Reading a nanobody interface, mutation by mutation

The target is a toxin from Rhodobacterales, possibly just one domain of it. The site is a mostly helical surface, with a small contribution from a strand, where hydrophobic side chains lie among charged ones.

Target sequence: MPEIKFTNAARRDLKSIFTYSTRKWGQQQAKRYADQLFVHVEKIASDAVFSKNIPSTPRDLRQSSVGRHLIIFEQTDGQILIVRVLHEAMDITRHIGQSD

Starting nanobody: QVQLVESGGGVVQTGDSLMLSCTVSGHTSSVDAMGWFRQTPRKQREFVAAIDVRIGLTIYGNSVKGRFTVSRDNAKNMVYLRMNSLKPEDTAVYFCAVSSSFRLSLFENPDLWYWGQGTQVTVSS

Here is the predicted structure of the unmutated complex.
């Protein structure tokens, strides 16, 4: 199973999602949703979920949907890099440039 | 093997603050969470706080939320518990703990953690 890494932008995305979810739904529901996202990241790494290319980018980026979010990632030999975790309503191309 | 060494326990008064620290050493590559539990003679081990190593998400037990803060120092593999506004009910042995299973919903399950020896905290009236 490849190594899973997160960019600083993806870490900030996940922290923001958790903070918002905690404020809106409470810590217990926020934990369940965060776990749903983390389980999905593991499934990406094990090639156990649907994903598709993001066209028109200079990187070979892929996306995979979970809950209300899109996980944007890059796959290389032995590594999955989570680049962003964006709300499903966001314009992916506008937000990809904030990775790192 | 992971080794856990707690420090910072002691006797304090109601309303005081105290900081516990824990050094995590040895084979740490599988550690996905670091945290704290506590135990009194009357209760099973109670979850206090934990931090997810990958993202830095923090989870708190209901009885300490707003008063305690968990944090870590990645460079030194240390985890801290800052305890503010201490109450006699906080009197317990506090255990540093680590886990390779990182489901946030399961952090409160003491069986999923590897435990330190503990440090006594006593809060006087």
């Amino acid at each position: 199973m490849p190594e899973i890494k997160f960019t600083n932008a993806a870490r900030r995305d996940l922290k923001s999602i958790f903070t918002y979810s905690t404020r809106k739904w409470g810590q217990q529901q926020a934990k369940r949703y965060a776990d749903q996202l983390f389980v999905h990241v593991e499934k990406i790494a094990s090639d156990a979920v649907f994903s598709k290319n993001i066209p028109s980018t200079p990187r070979d980026l892929r996306q995979s949907s979970v809950g209300r979010h899109l996980i944007i990632f890059e796959q290389t030999d032995g590594q999955i890099l989570i680049v962003r975790v964006l709300h499903e309503a966001m314009d992916i191309t506008r937000h990809i440039g904030q990775s790192d | 093997q992971v080794q856990l060494v707690e420090s910072g326990g002691g006797v304090v008064q109601t309303g005081d603050s105290l900081m516990l620290s824990c050094t995590v050493s040895g084979h740490t590559s599988s550690v996905d969470a670091m945290g704290w539990f506590r135990q009194t003679p009357r209760k099973q081990r109670e979850f206090v706080a934990a931090i997810d190593v990958r993202i830095g998400l923090t989870i708190y037990g209901n009885s300490v939320k707003g008063r305690f803060t968990v944090s870590r120092d990645n460079a030194k593999n240390m985890v801290y518990l800052r305890m503010n506004s201490l109450k006699p009910e906080d009197t317990a042995v506090y255990f540093c703990a680590v886990s390779s299973s990182f489901r946030l919903s399961l952090f409160e399950n003491p069986d999923l953690w590897y435990w330190g020896q503990g440090t006594q905290v006593t809060v006087s009236s």

Residues are numbered sequentially along each chain, not by an antibody scheme. Nothing here is measured: all structures and binding effects are computational predictions. Each round mutates the current lead, the best design so far, beginning with the starting nanobody.

Round 1. Problem: Is R103L, in the binder's CDR3 loop, predicted to be deleterious to binding? Solution: Yes, severely, and the lead stands. R103 lies against the target's D35 and V39 and forms a salt bridge with its E42. The leucine variant cannot be placed reliably. At this stage, a positive charge beside these acidic residues probably helps anchor the loop.

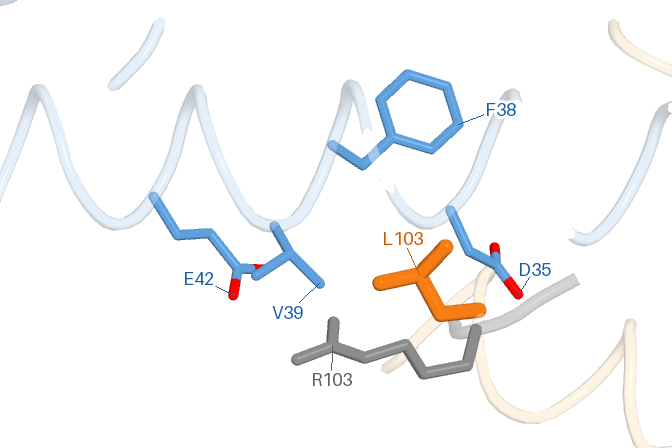
R103L laid onto the earlier pose near target D35, F38, V39 and E42, with the old side chain gray, the new one orange and target residues blue. In every panel, a dashed line is a polar contact in that particular model; the discussion ignores those that don't recur across predictions.

Round 2. Problem: My colleague thinks that combining I55V in CDR2 with L104V, S105T and E108K in CDR3 weakens predicted binding. Is that true? Solution: Yes, greatly, so all are dropped. V55 keeps its neighbors but loses a backbone hydrogen bond to target K15. V104 only grazes the target, and T105 lacks serine's hydrogen bonds to target D35. K108 trades a salt bridge with target K31 for likely repulsion from target R32. No single mutation can be blamed.

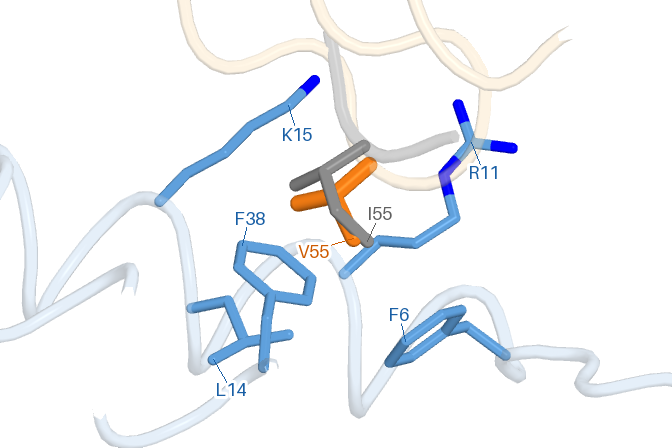
I55V beside target F6, R11, L14, K15 and F38.

Round 3. Problem: Should I expect R54G, in CDR2, to leave binding intact or change it? Solution: Expect a large change for the worse; the lead stays. R54 rests against target F6, and its backbone hydrogen-bonds to target R11. With glycine, no dependable binding geometry emerges. Removing the side chain may both sacrifice packing and loosen the loop.

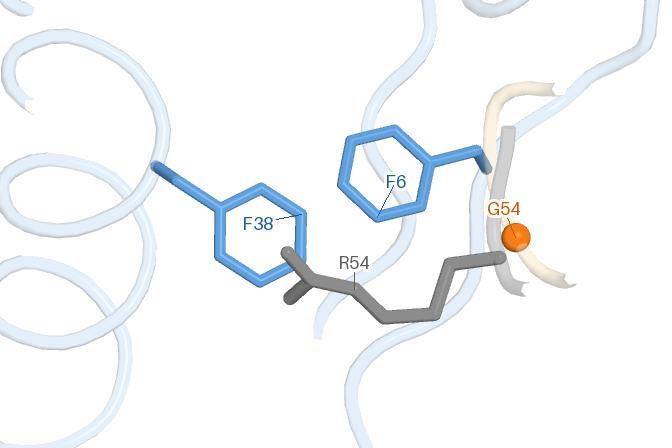
R54G with target F6 and F38.

Round 4. Problem: Does D32K, in CDR1, harm predicted binding? Solution: No, it is advantageous and becomes the current lead. Neither aspartate nor lysine touches the target consistently, and the binder's I59, F102 and R103 actually lose some packing. The contacts do not explain the gain, although reversing a charge could act indirectly.

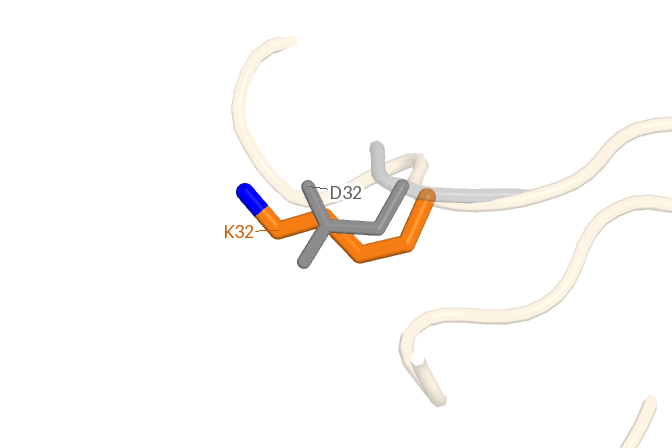
D32K, with no target residue close enough to be drawn.

Round 5. Problem: Is my colleague right that R54I, in CDR2, binds more poorly than the current lead in the model? Solution: No, predicted binding is comparable, and arginine is retained. In this lead R54 leans on target F38, whereas I54 meets target F6 and makes a backbone hydrogen bond to target R11. Set beside the glycine result, this suggests that the position needs some bulk but not necessarily a charge.

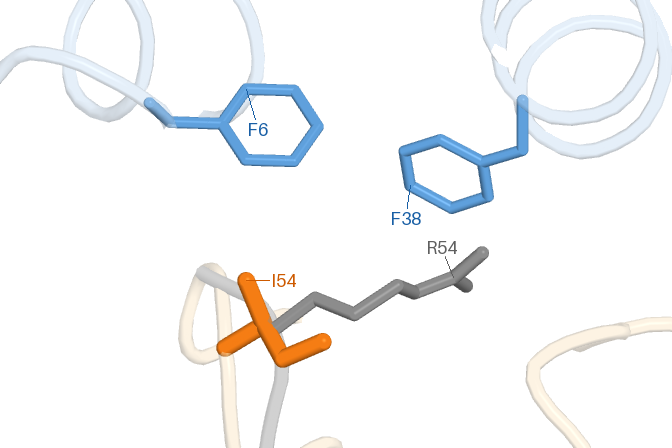
R54I near target F6 and F38.

Round 6. Problem: Should I expect L57T, in CDR2, to preserve binding or alter it? Solution: Expect it to become much worse, so leucine stays. L57 nestles among the target's K15, F18 and F38, while the threonine variant has no trustworthy pose. A shorter, more polar side chain probably covers these aromatic rings poorly.

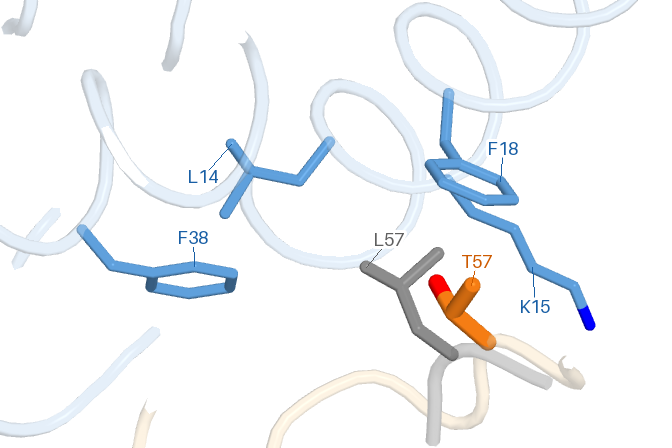
L57T among target L14, K15, F18 and F38.

Round 7. Problem: Is L104Q, in CDR3, deleterious to computed binding? Solution: Yes, strongly, and it is discarded. L104 sits against target K31 and D35, with a backbone hydrogen bond to the latter. The glutamine variant finds no convincing placement. Despite those charged neighbors, the spot seems to suit a hydrophobic group, perhaps because target F18 and F38 are also close.

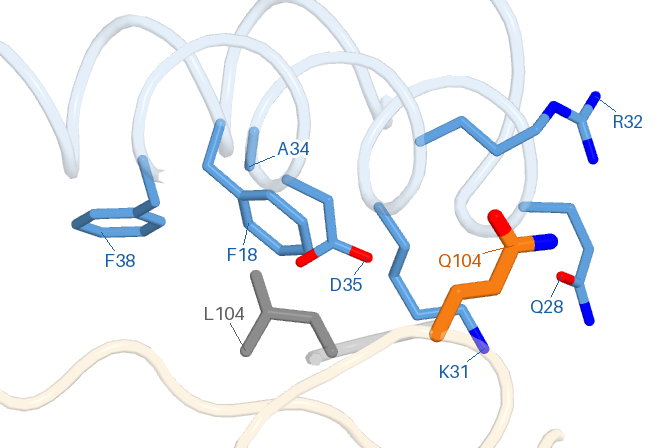
L104Q laid onto the earlier pose, with target residues including F18, K31, D35 and F38.

Round 8. Problem: My colleague expects poorer binding from T58S in CDR2 together with F102L, R103H and S105L in CDR3. What is your opinion? Solution: The prediction agrees, by a wide margin, and the lead is unchanged. T58, F102 and R103 only brush the target, but S105 hydrogen-bonds to target D35 through both backbone and side chain. The variant has no reliable pose. Losing the hydroxyl is a plausible cause, though this round cannot isolate it.

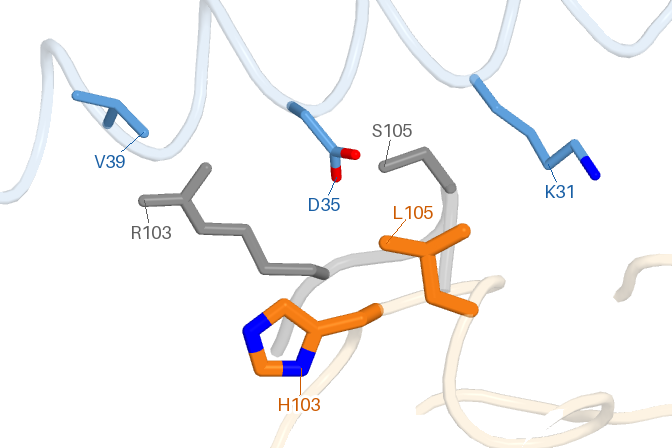
S105L and R103H laid onto the earlier pose beside target K31, D35 and V39.

Round 9. Problem: Should I expect D52E, in CDR2, to leave binding as it is or change it? Solution: Expect a change for the better; this is the new lead. D52 has no lasting contact, whereas E52 reaches target F38. The binder's R54 shifts from that ring into a salt bridge with target E42, and its F102 regains contact with the ring. Since the charge is unchanged, the extra length probably helps, directly or by rearranging neighbors.

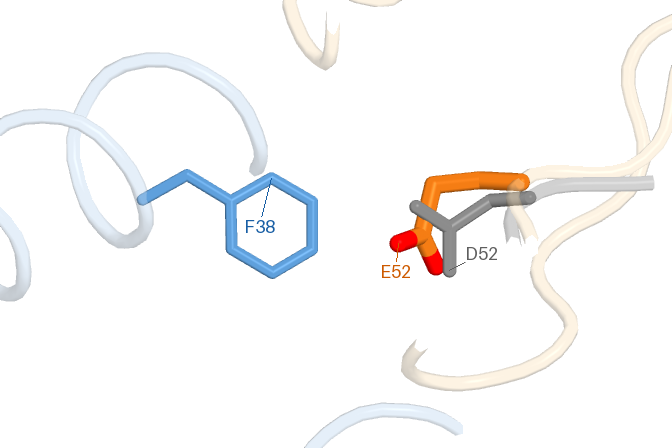
D52E next to target F38.

Round 10. Problem: Are I55T and T58L in CDR2, with R103F and L104T in CDR3, predicted to damage binding? Solution: Yes, badly, and none is kept. In the lead, I55 touches the target's F6, R11, L14 and F38, L104 meets its F18, K31 and F38, R103 lies along its D35 and V39, and T58 is peripheral. The variant cannot be positioned with confidence. Replacing hydrophobic anchors with threonines may be responsible, but the effects are inseparable.

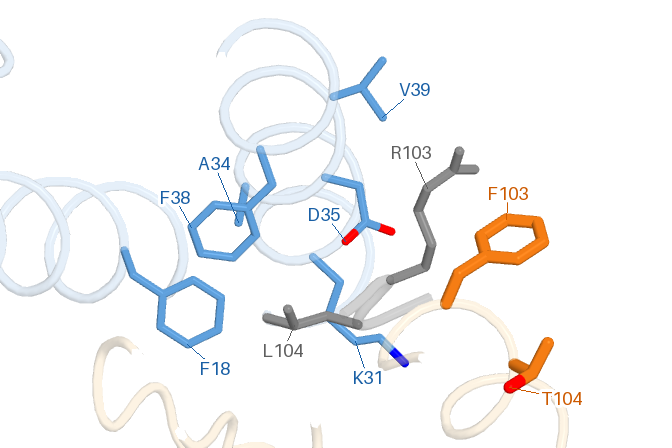
R103F and L104T laid onto the earlier pose near target F18, K31, D35, F38 and V39.

Round 11. Problem: Is it true, as my colleague suspects, that G56D in CDR2 plus S101D, F102P and S105T in CDR3 lowers predicted affinity? Solution: No, the variant is predicted to bind more strongly, and the whole set enters the lead. T105 keeps serine's hydrogen bonds to target D35 and adds packing against target K31 and R32. P102 gives up phenylalanine's contacts with target F38 and E42. D56, like glycine, just skims target K15, and position 101 stays out of contact. Threonine's extra methyl is an appealing explanation, but S105T also belonged to the losing set in round 2 and is not tested alone.

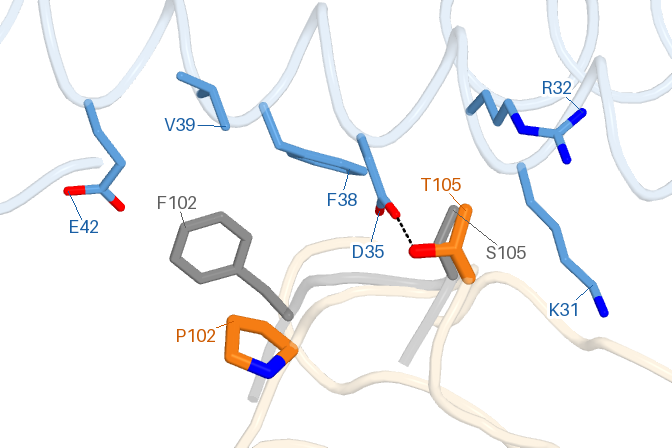
S105T and F102P with target K31, R32, D35, F38 and E42.

Round 12. Problem: Should I expect binding to stay the same or shift with L57F, in CDR2? Solution: Expect a shift for the worse, so the lead holds. L57 now touches target K15 and F18, and phenylalanine adds target L14 and F38. However, the binder's framework residue Y60 loses its backbone hydrogen bond to target Q27. The ring may nudge the loop out of place. Taken with L57T, this points to a preference for a medium-sized hydrophobic side chain.

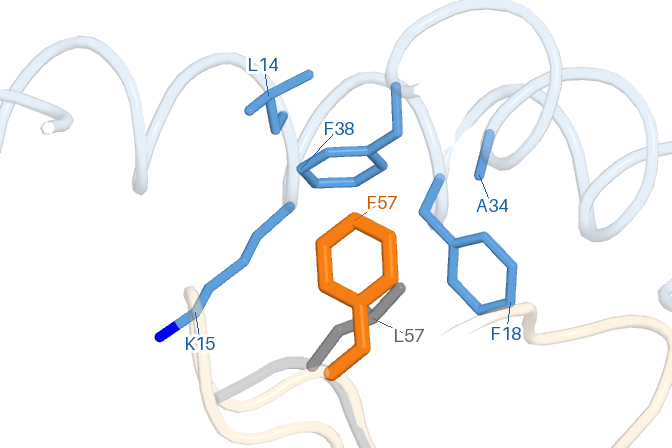
L57F beside target L14, K15, F18 and F38.

Round 13. Problem: Is the combination of R54I and D56Q in CDR2 with P102W and T105K in CDR3 deleterious to modelled binding? Solution: Yes, very, and it is set aside. I54 moves from target F38 to F6, and Q56 remains marginal. W102 gains contacts with target F38, V39 and E42. K105 keeps the backbone bond to target D35 but loses the side-chain bond and the packing against target K31 and R32. Those losses may outweigh tryptophan's gains, though the blame cannot be apportioned.

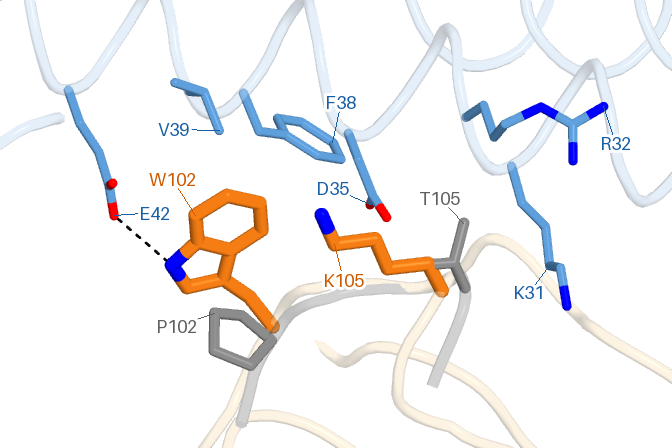
T105K and P102W near target K31, R32, D35, F38, V39 and E42.

Round 14. Problem: A colleague thinks I59S, in CDR2, will bind less well than the current lead. Would you agree? Solution: Yes, predicted binding is weaker, and isoleucine remains. I59 presses against target F18, while serine makes no persistent contact and the binder adopts a different pose. Hydrophobic cover on that ring probably helps fix the orientation.

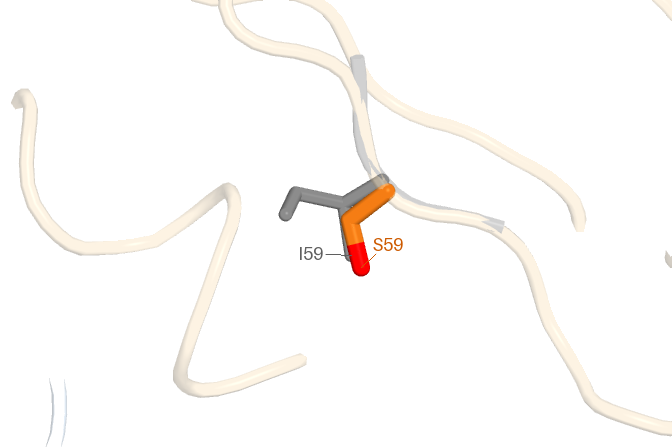
I59S with the old binder laid onto the new pose and no target residue near enough to be drawn.

Round 15. Problem: Should I expect I55L, in CDR2, to leave binding intact or change it? Solution: Expect a change for the worse; the lead is retained. Both isomers touch target R11, L14 and F38, but leucine loses the contact with target F6 and the backbone hydrogen bond to target K15. Size and hydrophobicity are nearly identical, so shape is the likely difference.

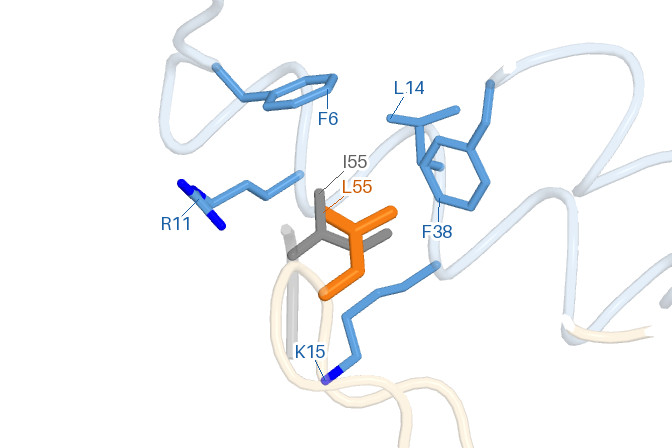
I55L among target F6, R11, L14, K15 and F38.

Round 16. Problem: Do R54F, I55Q and L57F in CDR2, with L104M in CDR3, impair predicted binding? Solution: Yes, heavily, and all are rejected. The original residues cover the target's F6, L14, F18 and F38 and adjoin its K31 and D35, whereas the variant yields no credible pose. L57F is already unfavorable alone, and a polar glutamine at 55 plausibly adds to the harm.

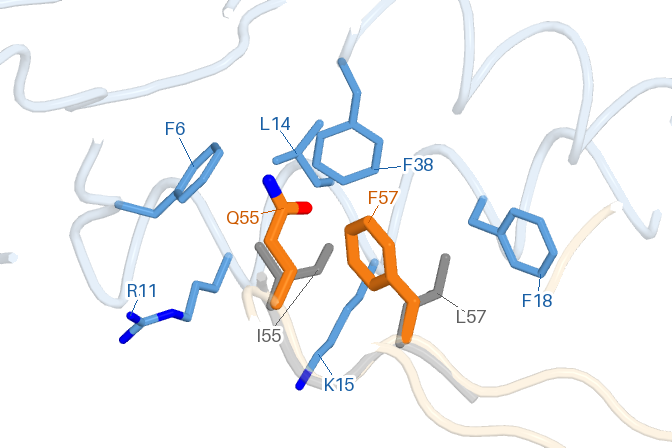
I55Q and L57F laid onto the earlier pose near target F6, L14, F18 and F38.

Round 17. Problem: Is my colleague correct that T105V, in CDR3, reduces computed affinity? Solution: Yes, sharply, so threonine stays. T105 hydrogen-bonds to target D35 and lies against target K31 and R32. Valine merely grazes target F38, in an altered pose. Because it has nearly threonine's shape but a methyl in place of the hydroxyl, the side-chain hydrogen bond appears to be crucial.

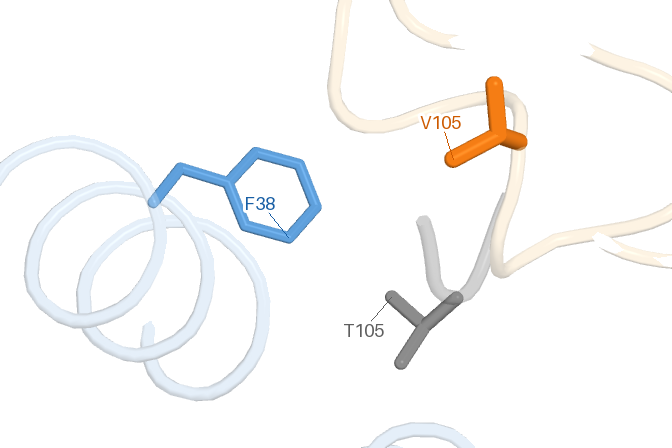
T105V with the old binder laid onto the new pose, showing target F38.

The best design overall is the lead from round 11, carrying D32K, D52E, G56D, S101D, F102P and S105T. Its interface is modelled with confidence, and it is predicted to bind far better than the start.

Final nanobody: QVQLVESGGGVVQTGDSLMLSCTVSGHTSSVKAMGWFRQTPRKQREFVAAIEVRIDLTIYGNSVKGRFTVSRDNAKNMVYLRMNSLKPEDTAVYFCAVSSDPRLTLFENPDLWYWGQGTQVTVSS

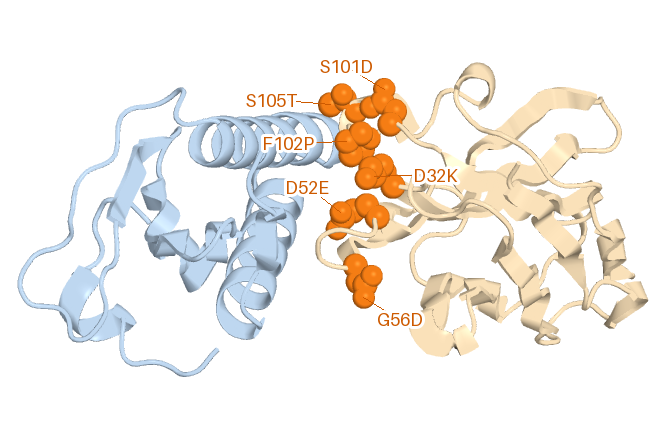
The final complex, with the target pale blue, the binder pale orange and side chains that differ from the start as orange spheres.

What does this target want? The predictions favor well-fitted aliphatic side chains in CDR2: isoleucine at 55 against target F6, L14 and F38, leucine at 57 by target K15 and F18, and isoleucine at 59 on target F18. Position 54 accepts arginine or isoleucine. In CDR3, they favor leucine at 104 and a small hydroxyl-bearing residue at 105, both engaging target D35. The binder's Y60 backbone bond to target Q27 and its E108 salt bridge with target K31 persist, though neither residue is varied alone. Lysine at 32 and glutamate at 52 help despite having no steady contact in the final model.

The predictions argue against glycine at 54, polar residues at 57, 59 and 104, leucine at 55, phenylalanine at 57 and removing the hydroxyl at 105. Replacing R103 with leucine is also costly, at least in the starting design. Here, fit and hydrogen bonding appear to matter more than simply touching more of the target.